The target was a DUF5335 family protein from an Armatimonadota bacterium, or possibly one domain of it: MAREIPKSEWPQFLSDFTVDQEGRKAVLEVDGKCIGCSEGDDAFVLTGVEAGVQAEDDDTIVVALADMEGREQHHVSHRLEDVTTIRLREQEGRIDGLEFETEGGSRGHLRLEGEIPVTA

The starting design was a minibinder of 67 residues: SMSLEELLAMIEKKIEFYARIIELVKKNPEFGGFDTDAFKSPEDYIRFLYQMMLRRIRRLIERFLNQ

The site on the target comprised a helical stretch from Q12 to D20, strands bearing V45, T47, E50, V62 and H75 to R79, and loops containing E22 and M68. The binder faced it with two helices and the loop between them. All structures and binding effects described here were predicted by computation, and none was measured.

The first step was F17H, in the binder's first helix, and its predicted effect was negative. The phenylalanine had rested against target E22, G23, V45, T47 and M68, whereas histidine kept only E22. Although binder R56 gained a hydrogen bond to target T18, the smaller, more polar ring was apparently a poor cover for this largely nonpolar patch.

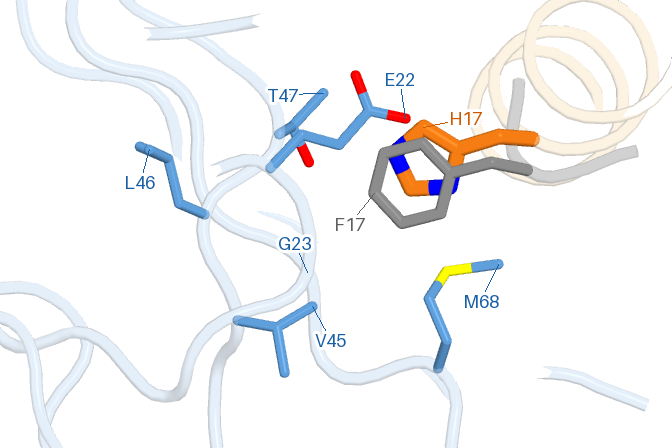
F17H beside target E22, G23, V45, T47 and M68, with the old side chain gray, the new one orange and target residues blue. Each close-up shows one of several predicted models, with close polar atoms joined by dashes; the text counts only contacts that most of the models share.

F31D, in the binder's loop, left the score essentially unchanged and was not kept. The phenylalanine had only grazed target H75, while aspartate lay against H74 and H75, hydrogen bonding to the former and to the backbone of the latter. The cost of drawing a charged group out of water may have offset these bonds.

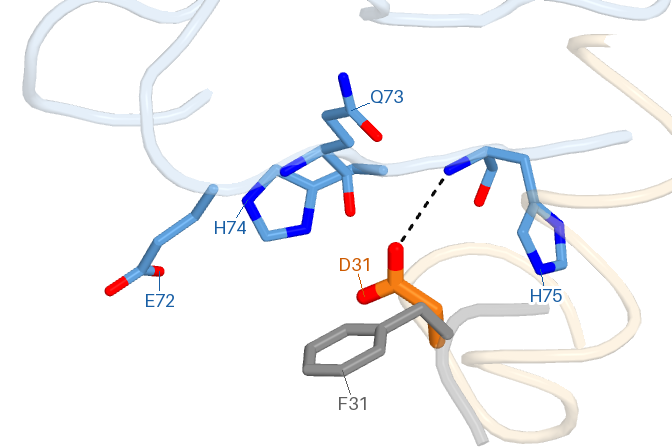
F31D with target E72, Q73, H74 and H75.

With F17K, the design was far inferior by the score. No reliable bound arrangement emerged, so the lysine's contacts could not be assessed. As with histidine, the likely difficulty was the loss of a broad hydrophobic ring over target V45, T47 and M68.

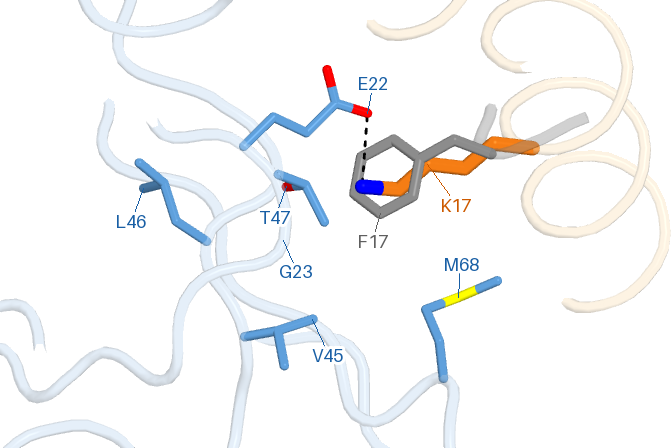
F17K with target E22, G23, V45, T47 and M68.

The swap L24I, in the first helix, had a positive predicted effect and became the best design so far. Leucine had touched target Q73, H74 and H75; isoleucine retained Q73 and H74 and exchanged H75 for M68. Branching closer to the backbone may have placed its hydrophobic surface more favorably against the methionine.

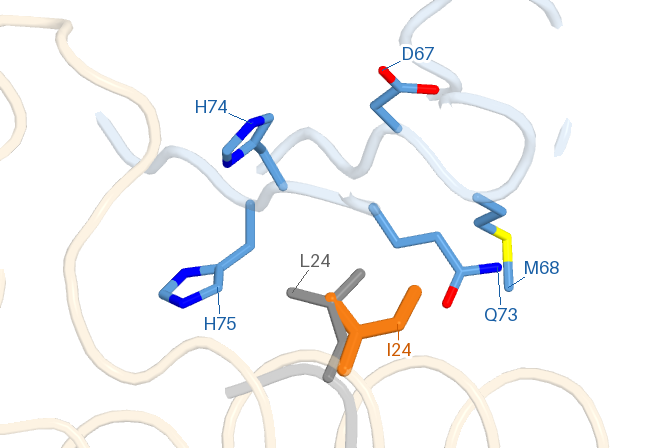
L24I with target M68, Q73, H74 and H75.

One helical turn away, I21T had a strongly negative predicted effect. Isoleucine had sat against target T47, A66 and M68, but threonine touched H75 instead, and binder F17 lost its contact with target V45. A hydroxyl group in this hydrophobic cluster seemed to unsettle its neighbor as well.

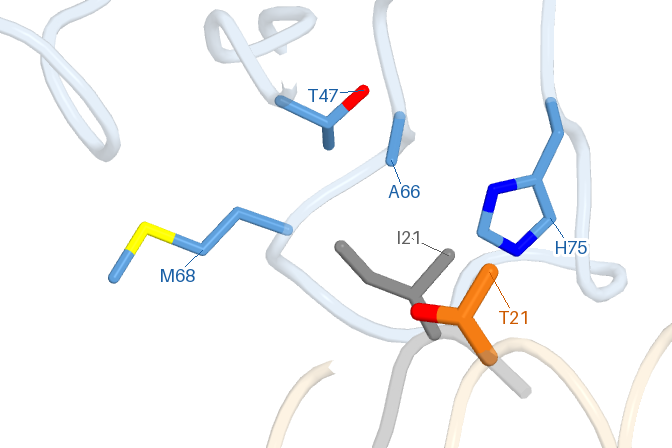
I21T with target T47, A66, M68 and H75.

The loop swap E30L was inferior by the score. Glutamate had made only marginal contact with target H75, and leucine found no lasting partner. The contacts did not explain the decline, though exposing a hydrophobic side chain to water was one possible cost.

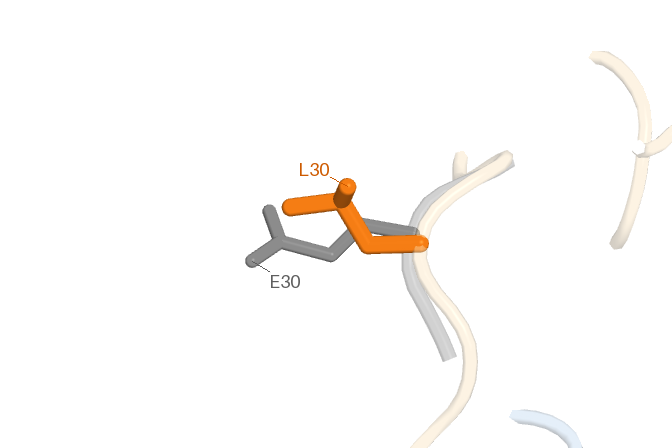
E30L, with no target residue near enough to be drawn.

For F17H/D35N, the predicted effect was strongly negative. Histidine reached target E22 and M68 but again missed G23, V45 and T47, while binder position 35 only skimmed the target with either side chain. Binder Y18 also stopped resting against target E22. F17H had been unfavorable alone in the starting design, but the share due to D35N could not be separated.

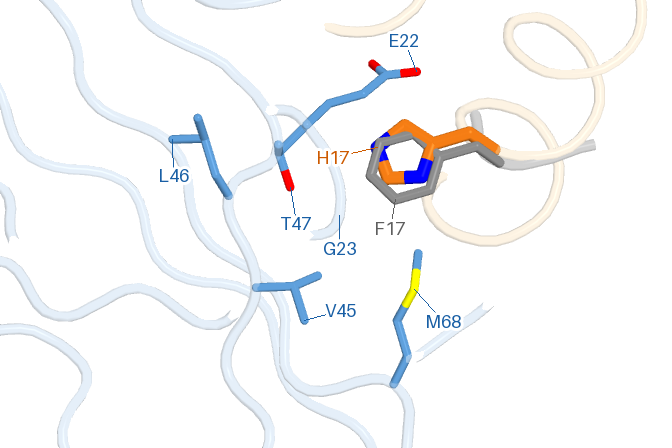
F17H with target E22, G23, V45, T47 and M68.

The next step, Y18T/R20K in the first helix, was inferior to the best design so far by the score. Tyrosine had hydrogen bonded to target E22 and the backbone of T47, both apparently beyond threonine's reach. Lysine preserved the arginine's contact with target M68 but not its salt bridge to E69. Either loss could have contributed.

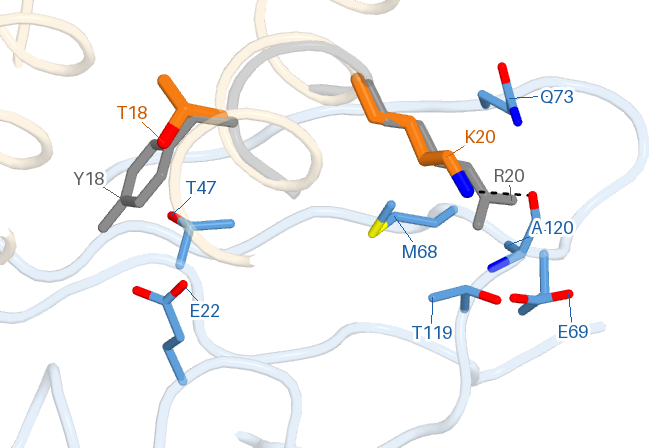
Y18T/R20K with target E22, T47, M68, E69 and Q73.

F34L had no appreciable predicted effect and was set aside. The loop phenylalanine had touched target G36, F44 and V76, whereas leucine made no persistent contact, and binder F17 slipped off target V45. That the score held suggested that the ring at position 34 contributed little.

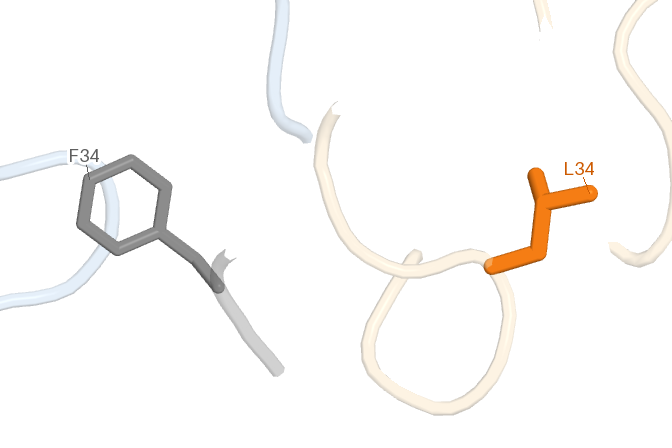
F34L, with the old binder laid onto the new pose and no target residue near enough to be drawn.

The pair I21V/K40L proved superior by the score and was carried forward with L24I. Valine retained the isoleucine's contacts with target T47, A66 and M68, while neither lysine nor leucine at loop position 40 engaged the target consistently. The contacts thus left the gain unexplained, and neither swap could be credited alone. Valine is nearly the size of threonine, however, so the earlier decline with I21T more plausibly reflected polarity than size.

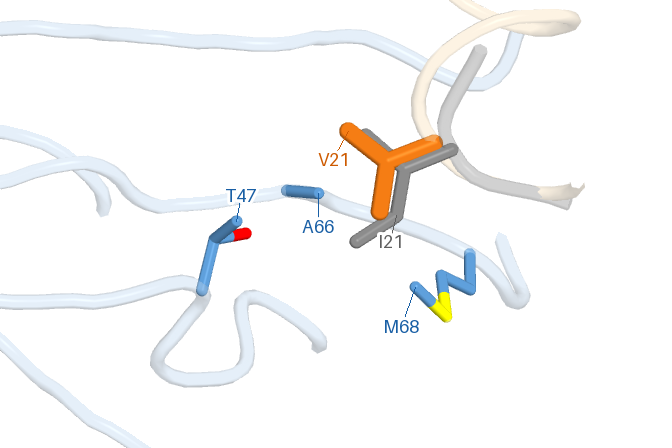
I21V with target T47, A66 and M68.

In the second helix, M52K was far inferior by the score. Methionine had lain across target T47, G48 and E50. Lysine formed a salt bridge with E50 and a hydrogen bond to the T47 backbone, but binder Y18 lost its own bond to that backbone and binder V21 lost target A66. The charged group appeared to compete with the tyrosine at a place better served by a nonpolar chain.

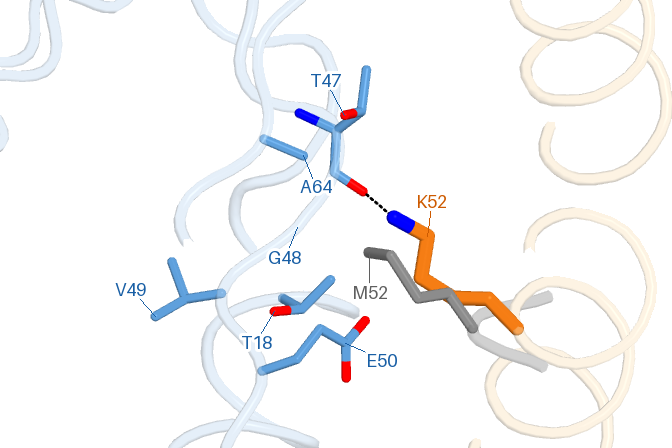
M52K with target T47, G48 and E50.

The loop swaps F31N/F34L had a positive predicted effect, giving a new best design so far. Asparagine maintained the phenylalanine's contact with target H75 and added a hydrogen bond to its backbone, while position 34 moved from target I35 to H74. Binder A38 also gained a backbone-to-backbone hydrogen bond with target S77, suggesting that the loop had settled along the strand. F34L had been neutral in an earlier design, but F31N was never tried alone, so the gain belonged to the pair.

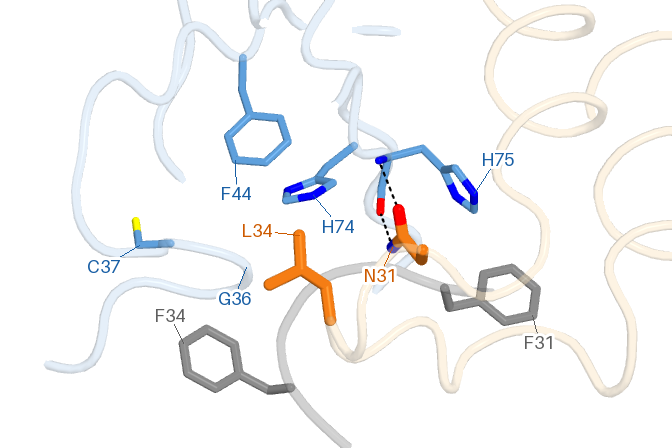
F31N/F34L with target G36, F44, H74 and H75, the old binder laid onto the new pose.

K14A/R56V, one swap in each helix, had a strongly negative predicted effect. Alanine gave up the lysine's salt bridge to target E22 and its hydrogen bond to the V19 backbone. Valine still touched target V19 but lacked the arginine's salt bridge to E50, hydrogen bond to S15 and contact with T18. The binder loop's new backbone bonds also disappeared. Removing long cationic side chains from an acidic surface was the probable cause, although their separate shares were unknown.

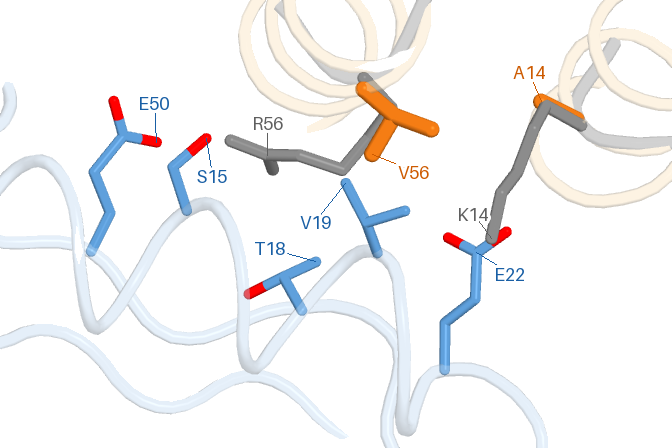
K14A/R56V with target S15, T18, V19, E22 and E50.

The design carrying G32L/Y45T was inferior by the score. Leucine reached target H74 from a loop position where glycine had had no regular partner. In the second helix, threonine kept the tyrosine's contact with target H75 but lost S77 and the hydrogen bond to the V76 backbone. Binder A38 also lost its backbone bond to target S77, consistent with a looser hold on the strand.

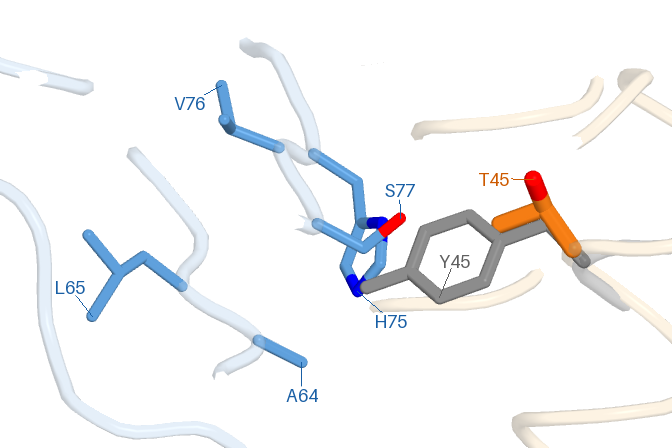
Y45T with target A64, H75, V76 and S77.

Taken alone, G32L had a negative predicted effect. Leucine now touched target H75, and binder G33 gained a backbone bond to it, but binder N28 and N31 lost their hydrogen bonds to that residue. Glycine permits backbone angles that leucine disfavors, so the swap may have forced the loop into a less suitable shape.

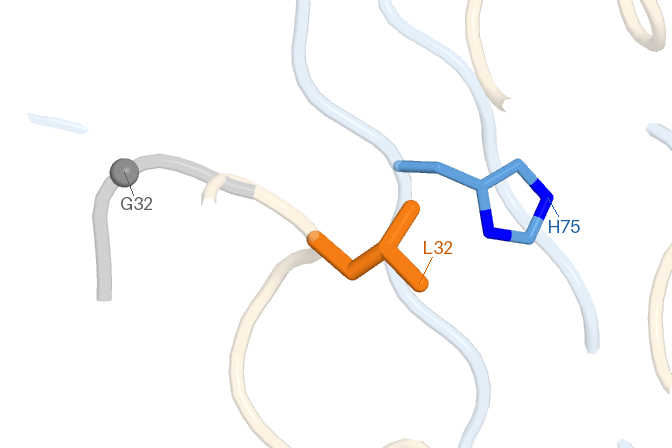
G32L with target H75, the old binder laid onto the new pose.

Y45T by itself was far inferior to the best design so far by the score. Threonine touched target H75 and S77 but could not replace the tyrosine's hydrogen bond to the V76 backbone, and binder N31 shifted from target H75 to S77. The long aromatic side chain probably helped hold the binder in register with this strand. Why the decline was milder alongside G32L was not evident from the contacts.

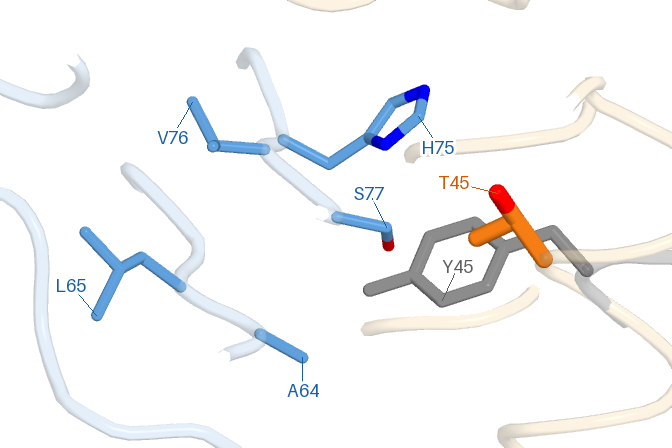
Y45T on its own, with target A64, H75, V76 and S77.

For D44E/Y45T, the predicted effect was strongly negative. Glutamate formed a salt bridge to target R79 that the shorter aspartate had not made, and threonine hydrogen bonded to target S77. Yet position 45 lost H75 and the V76 backbone bond, and binder N31 again shifted toward target S77. The added polar contacts evidently did not compensate for the missing tyrosine.

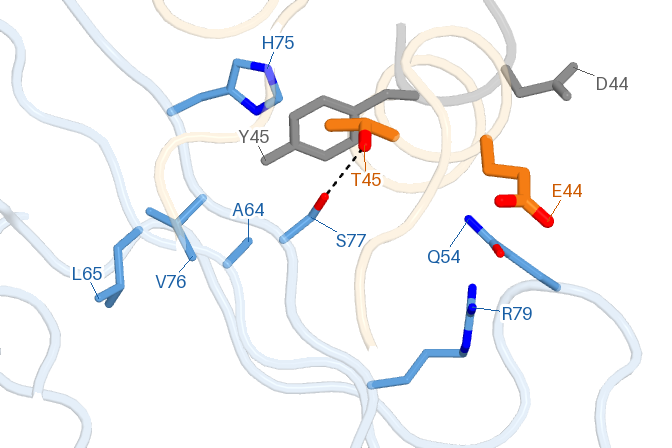
D44E/Y45T with target H75, V76, S77 and R79.

The combination Y18T/D35P was inferior by the score. Threonine again lost the tyrosine's hydrogen bonds to target E22 and the T47 backbone, while proline merely brushed target V76 from a previously unengaged loop position. Binder D37 gained a hydrogen bond to target H78. Both unfavorable pairs containing Y18T pointed to a role for the tyrosine, although that swap was never isolated.

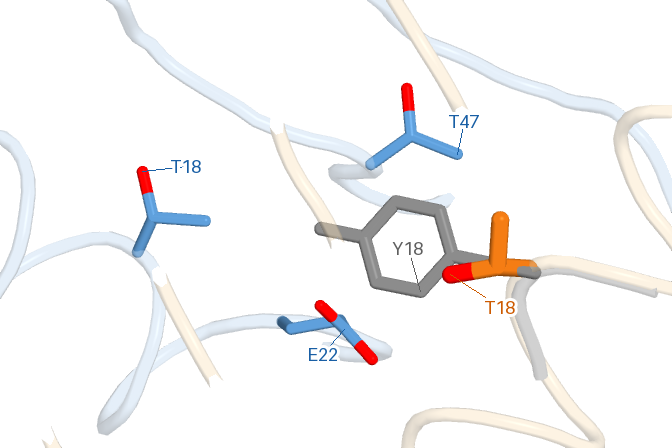
Y18T with target T18, E22 and T47.

The best design overall carried I21V/L24I/F31N/F34L/K40L. It was far superior to the start by the score, and its interface was predicted with confidence.

Its sequence was: SMSLEELLAMIEKKIEFYARVIEIVKKNPENGGLDTDAFLSPEDYIRFLYQMMLRRIRRLIERFLNQ

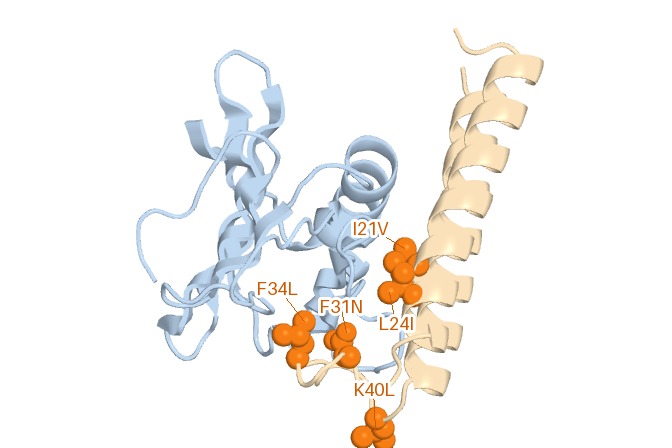
The final complex, with the target pale blue, the binder pale orange and the side chains that differ from the start as orange spheres.

Taken together, the predictions favored a hydrophobic center over target V45, T47, G48, A66 and M68. On the binder, this meant phenylalanine at 17, a nonpolar branched residue at 21, isoleucine at 24 and methionine at 52. The polar or charged replacements tried at 17, 21 and 52 were all disfavored, even when they made a new salt bridge.

Along the target strand from H75 to S77, the predictions favored tyrosine at binder position 45, glycine at 32 and a loop able to bond to the target's backbone, as with N31 paired with L34. Tyrosine also appeared preferable at 18, where it reached target E22 and T47. Around this center, the modelled interface called for long basic side chains: binder K14 toward target E22, R55 and R56 toward E50, and R59 and R63 toward D16 and D20, although of these only K14 and R56 were tested, and only together. The predictions argued against shortening that pair or the tyrosines, placing leucine at 30 or 32, and accepting new polar contacts at the expense of the hydrophobic fit.